# Editing an antibody Fv against a UPF0033 domain-containing protein

The binder covers a loop and the adjoining helical surface of a UPF0033 domain-containing protein from a SAR202 cluster bacterium. This patch mixes hydrophobic side chains with a few charged ones. All structures and binding outcomes here are computed, not measured.

Target sequence: MELDVRGEICPYPMMKAVDAMKQLKGSDSVVVITDHAPCLDTIPPQAGRFGYTCEIEESGGAEWTIKLIPNGGVS

Starting Fv: VH: EVQLVQSGGGLVKPGGSLRLSCAASGITFSNYGMSWVRQAPGKGLEWVSVIIGGGSTNYADSVKGRFTISRDNSKNTLYLQMNSLRAEDTAVYYCARHEFSEYGGLSLKYWGQGTLVTVSS VL: DIQMTQSPSSLSASVGDRVTITCRASQSSIFGLNWYQQKPGKAPKLLIYAASRLQSGVPSRFSGSGSETEFTLTISSLHPDDFATYYCQQFDVLGRATFGQGTKVEIK

In silico complex, binder last:
């Protein structure tokens, strides 16, 4: 699932990422595309609560991709 | 000066519809969450709906499927479309805007003046 | 869903009294707890956000304390302007709000 949250500010990208992880329940990854640097601090702590790990890639132009990857067999 | 000015209330029969409006001046809505909160006569505050920054919506169970929150950023206006109205929907309806603080708090800092909706035969 | 219970539901007090209102939540919120004042026929007014932070323009006799699921609003010395109904409120992580049932503070 891809969430393009560019142009959005705290706390709404994190709310959307949590909503996606709750709905998917580990059935798919969540990819968050953001241009708001505080997302790098607000989203990763939520991943562990839902059985996801978090990878962050800088995309250039002050953009980041936050990949929320299910742990498989771990909740 | 920040103001949220509400309109669109009134008397309606059960099963009817109304659309509430909440227009902002002195602030923008586009990046901020907005909520509708209602208060039945002599009762406490009850959250009704939210539209968050970026457009995702949530509803109280009592209004899901009947009410629709939306906004028009070009008009800086929040709406609540209320369909299939019931007597228990009778209340003063407030719009309110989220405020997110540097201390990590989220609150309802700005409120409209309230709009009365009466659902009665 | 978060459930919020305020105590007491109402109280009578005199000007100058110390007033304490408590709020118990069924779950904690990362956004903290808010306190609002409401007078008849008026919209609610934010007093305290993030459990203990005083909103701009609110008199310093108001204070908030507590964490997790137990919170207190204190009015150190009650003024005539403070006779109102007070609500606690939290957001869940999806932005849904829950209010306490309210506490009416009346003149004795």
């Amino acid at each position: 699932m891809e969430l393009d949250v560019r142009g959005e500010i705290c706390p709404y990208p994190m709310m959307k990422a949590v909503d996606a992880m709750k709905q998917l329940k580990g059935s798919d990854s969540v990819v968050v595309i953001t241009d708001h640097a505080p997302c790098l601090d607000t989203i990763p702590p939520q991943a562990g609560r839902f059985g996801y790990t978090c990878e962050i890639e800088e995309s250039g132009g002050a953009e980041w991709t936050i990949k929320l990857i299910p742990n498989g067999g771990v909740s | 000066e920040v103001q949220l000015v509400q309109s669109g209330g009134g008397l309606v029969k059960p099963g009817g519809s109304l659309r509430l409006s909440c227009a902002a001046s002195g602030i923008t809505f586009s990046n901020y969450g907005m909520s509708w909160v209602r208060q039945a006569p002599g009762k406490g505050l009850e959250w009704v709906s939210v539209i968050i920054g970026g457009g995702s919506t949530n509803y109280a169970d009592s209004v899901k499927g009947r009410f629709t929150i939306s906004r028009d950023n070009s008009k800086n206006t929040l709406y609540l479309q209320m369909n299939s109205l019931r007597a228990e929907d009778t209340a003063v309806y407030y719009c309110a805007r989220h405020e997110f603080s540097e201390y990590g708090g989220l609150s309802l800092k700005y409120w409209g003046q309230g709009t009365l909706v009466t659902v009665s035969s | 869903d978060i459930q919020m219970t305020q105590s007491p539901s109402s109280l009578s007090a005199s000007v100058g009294d110390r007033v304490t209102i408590t709020c118990r939540a069924s779950q904690s919120s990362i956004f903290g707890l808010n306190w609002y004042q409401q007078k008849p026929g008026k919209a609610p007014k934010l007093l305290i956000y993030a459990a203990s932070r005083l909103q701009s323009g609110v008199p310093s006799r108001f204070s908030g304390s507590g964490s997790e699921t137990e919170f207190t609003l204190t009015i150190s010395s009650l003024h005539p302007d403070d006779f109102a109904t007070y609500y606690c409120q939290q957001f869940d992580v999806l932005g849904r709000a829950t209010f306490g049932q309210g506490t009416k503070v009346e003149i004795k």

Residues are numbered sequentially along each chain, not by an antibody scheme. Initially, the heavy chain meets target I9 through Y12, M15 and K16, while the light chain contacts target P11, M14, M15, V18 and D19. Each variant is built on, and compared with, the best design so far, called the working design.

## Heavy-chain G33L and light-chain V93I

The prediction for this pair is a large setback. Heavy-chain G33 in CDR-H1 makes a backbone hydrogen bond to target Y12, and light-chain V93 in CDR-L3 packs against target V18. The variant has no reliable pose. Leucine may crowd Y12, but the two edits cannot be separated.

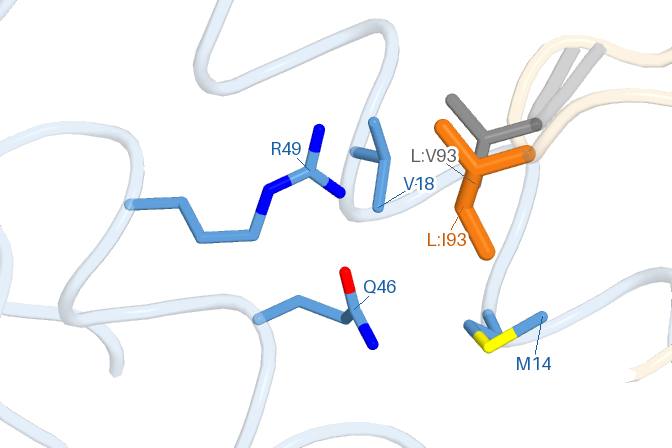
Light-chain V93I near target M14, V18, Q46 and R49, with the old side chain gray, the new one orange and target residues blue. Here and below, any dashes link polar atoms that lie close in one sampled model; some don't hold up in repeat predictions, and the text doesn't count them.

## Heavy-chain S56D/G104F and light-chain V93W

Predicted binding after these edits is stronger, and all are carried forward. Light-chain W93 keeps the valine's contact with target V18, extends to D19 and K22, and hydrogen-bonds to D19, as suits a broad ring bearing an NH donor. In CDR-H3, heavy-chain F104 reaches target T42, which glycine did not, and F100 joins it there. Heavy-chain D56 only grazes target K16, as serine did, and I52 loses target M15. The added aromatic packing plausibly contributes, though no edit is isolated.

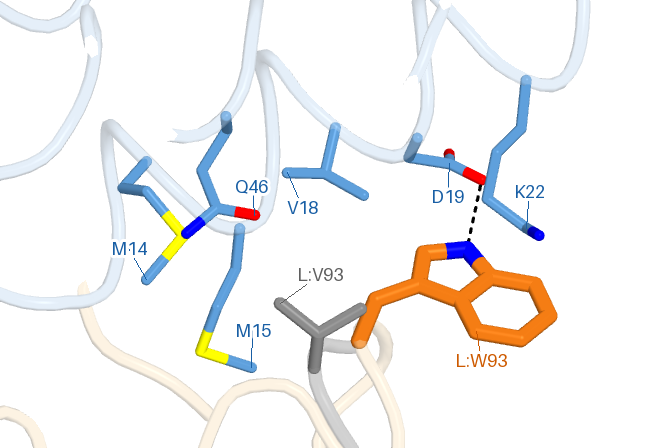
Light-chain V93W with target M14, M15, V18, D19, K22 and Q46.

## Heavy-chain G33M/L106A and light-chain I30S

The computed verdict is a large loss. Previously, heavy-chain G33 bonded to target Y12, heavy-chain L106 packed against target P11, and light-chain I30 lay against target M14. No dependable pose remains. Adding bulk beside Y12 or shrinking either hydrophobic side chain could be responsible.

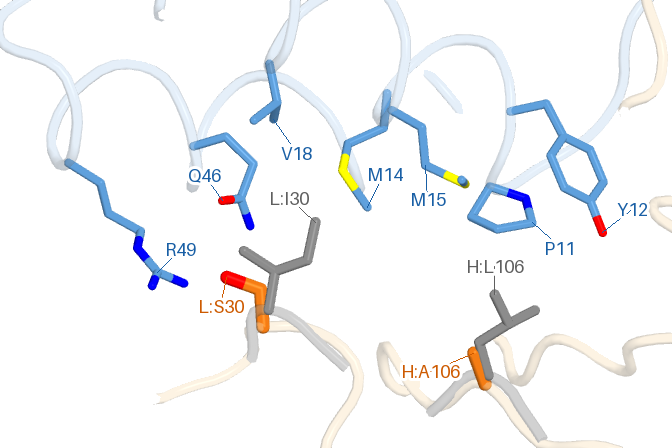
Light-chain I30S and heavy-chain L106A, overlaid on the earlier pose, near target P11, Y12, M14, M15 and V18.

## Heavy-chain G53N/F104Y

Predicted affinity falls below that of the working design. In CDR-H2, N53 turns glycine's marginal contacts into packing with target E8 and Y12 and hydrogen-bonds to the target G7 backbone. Heavy-chain D56 also gains a salt bridge to target K16. However, heavy-chain Y104 only brushes target T42, and F100 loses it. The new polar contacts may not repay the lost packing.

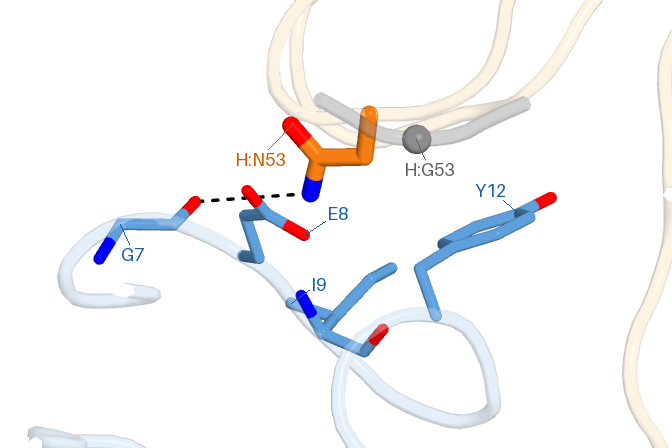
Heavy-chain G53N with target G7, E8, I9 and Y12.

## Heavy-chain G54E/L108F

In the model, this pair appears to compromise binding severely. G54 lightly touches target E8 and K16, whereas E54 makes no steady contact, and neither residue at 108 makes one. The salt bridge from heavy-chain D56 to target K16 appears again, and heavy-chain F100 loses target T42. These contacts do not explain so large a drop.

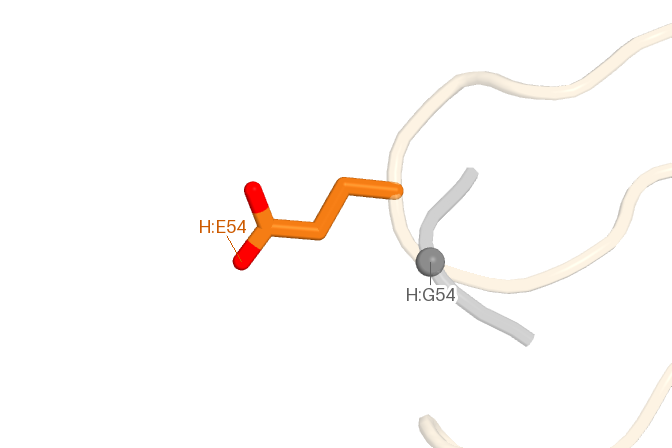
Heavy-chain G54E, with the old binder overlaid on the new pose and no target residue close enough to draw.

## Heavy-chain F100Y

This edit yields a binder predicted to grip about as firmly as the working design, which is retained. Tyrosine keeps the packing against target C10 and P11 but loses T42. The shared ring seems to matter more than the hydroxyl.

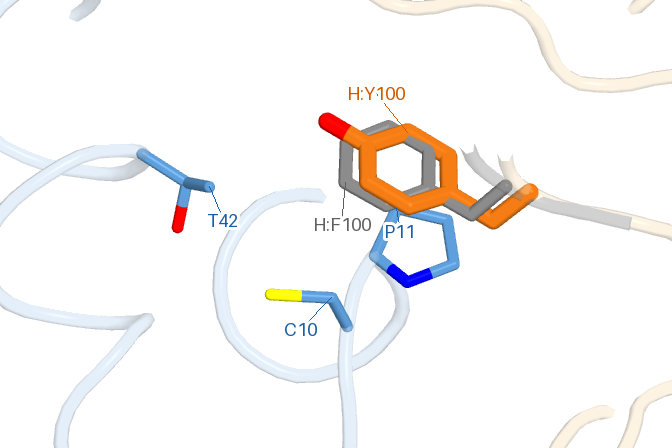
Heavy-chain F100Y with target C10, P11 and T42.

## Light-chain L94F

The modelled result is a major setback. F94 packs against target D19 as leucine did, but neighboring W93 loses both its packing and its hydrogen bond there while gaining target M14. Heavy-chain I52 gains target K16, and F100 loses target T42. The larger ring may disturb the seating of CDR-L3.

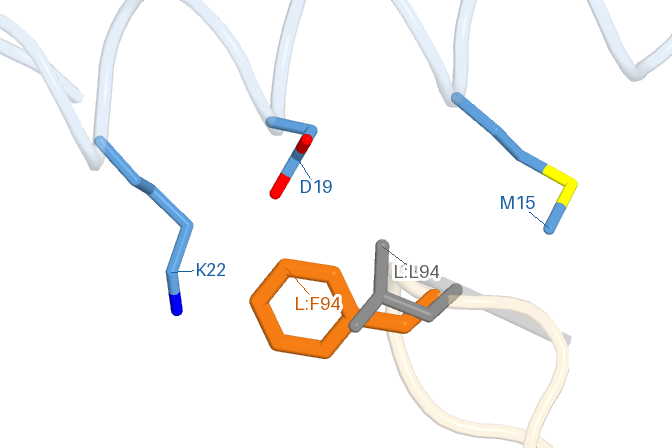
Light-chain L94F with target M15, D19 and K22.

## Heavy-chain Y32F

Computed binding is essentially the same, and the edit is not kept. Both rings pack against target I9, suggesting that the hydroxyl adds little to this hydrophobic contact.

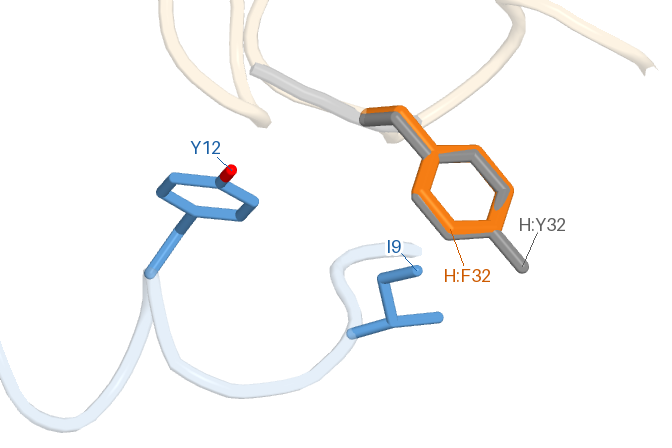
Heavy-chain Y32F with target I9 and Y12.

## Heavy-chain I52L

The predicted verdict is a gain, and L52 enters the working design. Isoleucine at this CDR-H2 position packs against target Y12, while leucine contacts both Y12 and M15. The two are isomers, so branching farther from the backbone probably gives a better fit to the methionine.

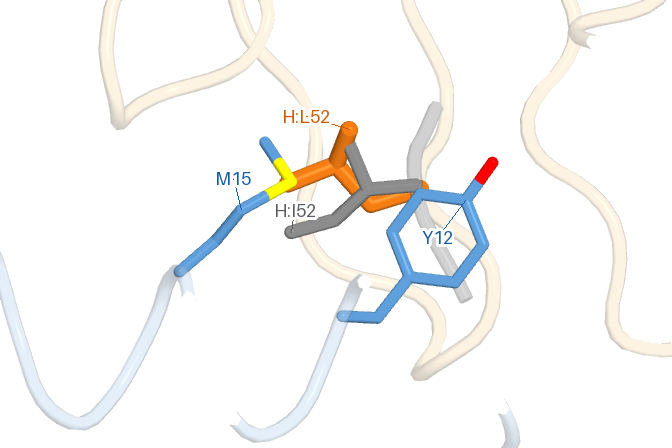
Heavy-chain I52L with target Y12 and M15.

## Light-chain R53K

Predicted affinity holds about level, and R53 stays. Neither side chain at this CDR-L2 position steadily contacts the target, and the positive charge is conserved.

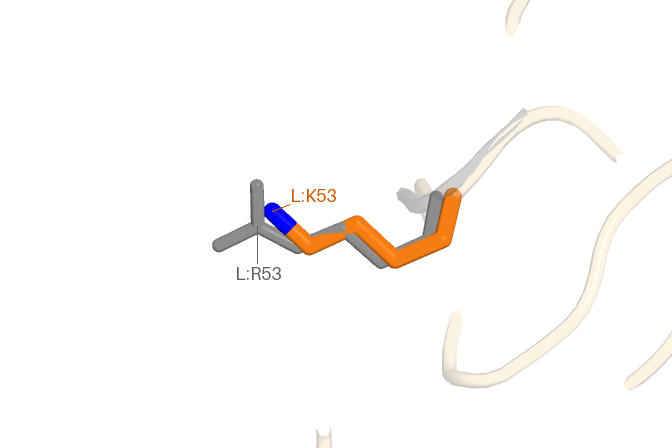
Light-chain R53K, with no target residue close enough to draw.

## Heavy-chain L106S and light-chain L94F/G95D

By the calculation, these edits appear to weaken binding sharply. The original residues contact target P11, D19 and, faintly, M15, respectively, while the variant cannot be placed with confidence. Light-chain L94F is already unfavorable alone, so the share of the other edits is unclear.

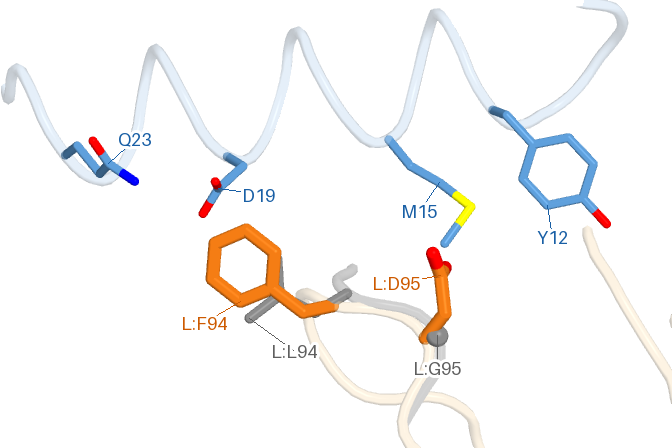
Light-chain L94F/G95D, overlaid on the earlier pose, with target Y12, M15, D19 and Q23.

## Heavy-chain F100W and light-chain G32K

This variant is expected to grip more firmly and becomes the working design. Heavy-chain W100 retains target C10, P11 and T42, while light-chain K32, like the glycine, has no steady contact. Elsewhere, heavy-chain N31 gains a hydrogen bond to the target G7 backbone, heavy-chain F104 adds target M14 and P45, and light-chain I30 loses M14. The larger ring may reseat CDR-H3, but an indirect effect of lysine cannot be excluded.

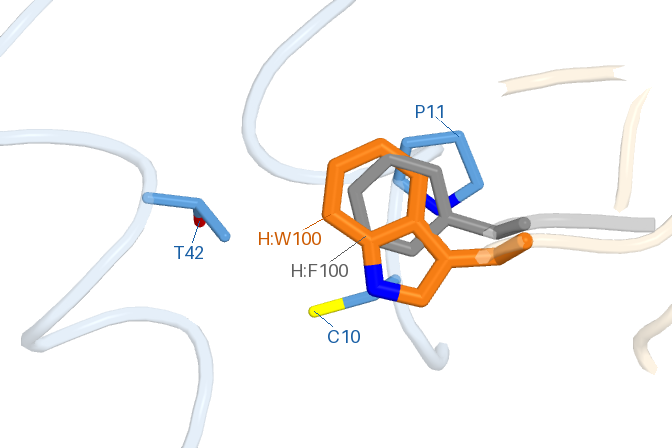
Heavy-chain F100W with target C10, P11 and T42.

## Light-chain L94H

The prediction is a setback. Histidine keeps the packing against target D19 and adds a hydrogen bond, so the contacts alone do not explain the decline. Given the phenylalanine result, a flexible aliphatic side chain may fit here better than a ring.

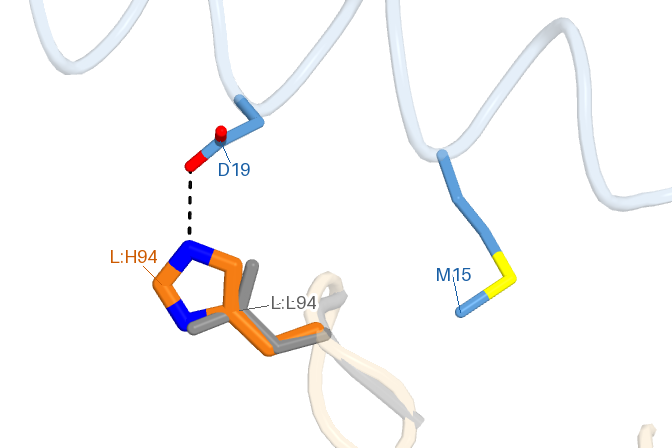
Light-chain L94H with target M15 and D19.

## Light-chain G95K

Modelled binding is much weaker. G95 only skims target M15, yet lysine leaves no credible pose. CDR-L3 may need glycine's small size or backbone freedom, which also fits the variant containing G95D.

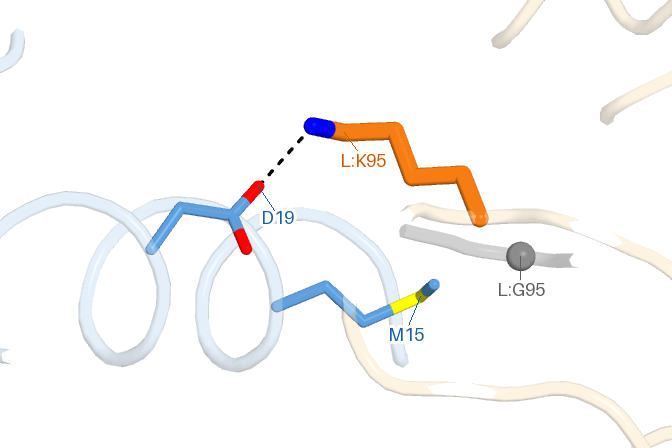
Light-chain G95K with target M15 and D19.

## Heavy-chain N31S/W100E/L106I

The computed verdict is a steep loss. S31 gives up target G7 and I9 and just grazes Y12. E100 keeps target P11 but trades C10 and T42 for packing and a hydrogen bond with Y12, while I106 keeps P11 and adds M15.

Heavy-chain E102 and Y103 find new contacts, but Y32 loses target I9, H98 its hydrogen bond to target Y12, and F104 target M14. Replacing an aromatic ring with a charge is a plausible, though unisolated, cause of this rearrangement.

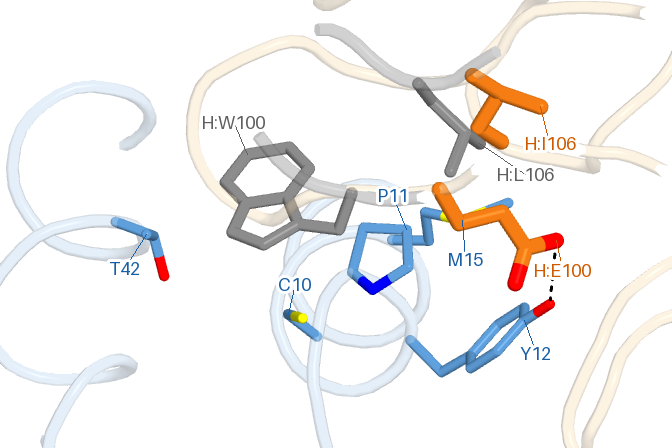
Heavy-chain W100E/L106I with target C10, P11, Y12, M15 and T42.

## Heavy-chain L106G

Predicted affinity is greatly diminished. Glycine cannot reproduce leucine's packing against target P11. Heavy-chain N31 and H98 lose their hydrogen bonds to target G7 and Y12, and F104 loses target T42, although light-chain I30 regains target M14. L106 therefore seems to support the surrounding interface as well as its own contact.

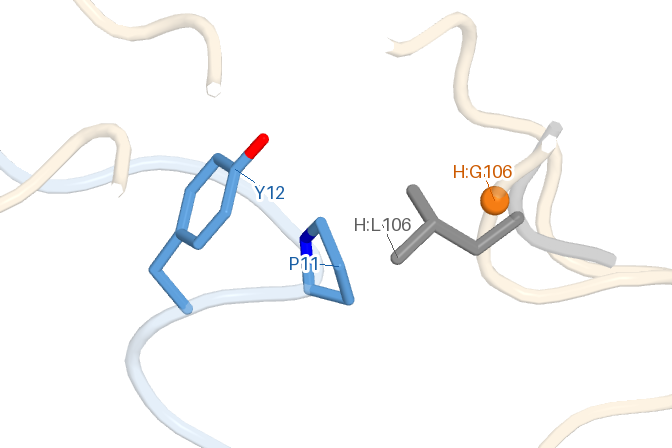
Heavy-chain L106G with target P11 and Y12.

## Final design and target preferences

The best design carries heavy-chain I52L/S56D/F100W/G104F and light-chain G32K/V93W. It is predicted to bind far better than the starting Fv, with a confidently modelled interface.

Final Fv: VH: EVQLVQSGGGLVKPGGSLRLSCAASGITFSNYGMSWVRQAPGKGLEWVSVILGGGDTNYADSVKGRFTISRDNSKNTLYLQMNSLRAEDTAVYYCARHEWSEYFGLSLKYWGQGTLVTVSS VL: DIQMTQSPSSLSASVGDRVTITCRASQSSIFKLNWYQQKPGKAPKLLIYAASRLQSGVPSRFSGSGSETEFTLTISSLHPDDFATYYCQQFDWLGRATFGQGTKVEIK

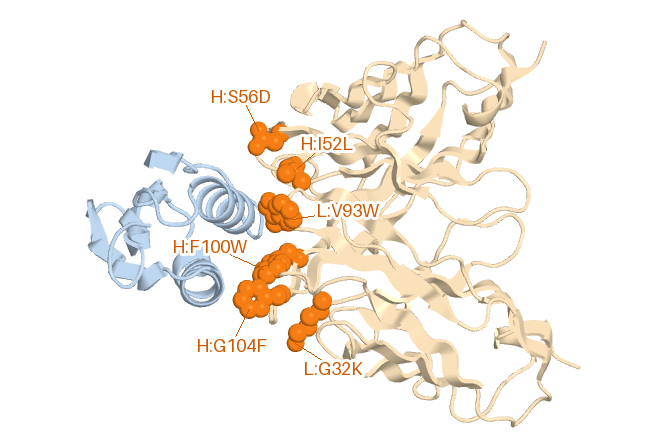
The final complex, with the target pale blue, the binder pale orange and side chains that differ from the start as orange spheres.

Around the target loop, the predictions favor hydrophobic packing. Heavy-chain L106 covers target P11, an aromatic at heavy-chain 100 covers C10 and P11, and tyrosine or phenylalanine at heavy-chain 32 meets I9. Heavy-chain N31 bonds to the target G7 backbone, while heavy-chain G33 and H98 bond to target Y12.

On the helices, the predictions favor heavy-chain L52 against target Y12 and M15, and heavy-chain F104 against target M14, T42 and P45. Light-chain W93 spans target V18, D19 and K22, with L94 beside D19. Light-chain F31 covers target P11, M14 and M15, and I30 meets target V18, Q46, R49 and F50. Light-chain S28 and S29 hydrogen-bond to target R49.

The predictions disfavor shrinking heavy-chain L106, placing a ring at light-chain 94 and adding a charged side chain at light-chain 95. Bulk at heavy-chain 33 and a charge at heavy-chain 100 are also suspect, though each appears only alongside other edits. An added hydrogen bond or salt bridge does not by itself improve predicted binding, particularly when existing packing is lost.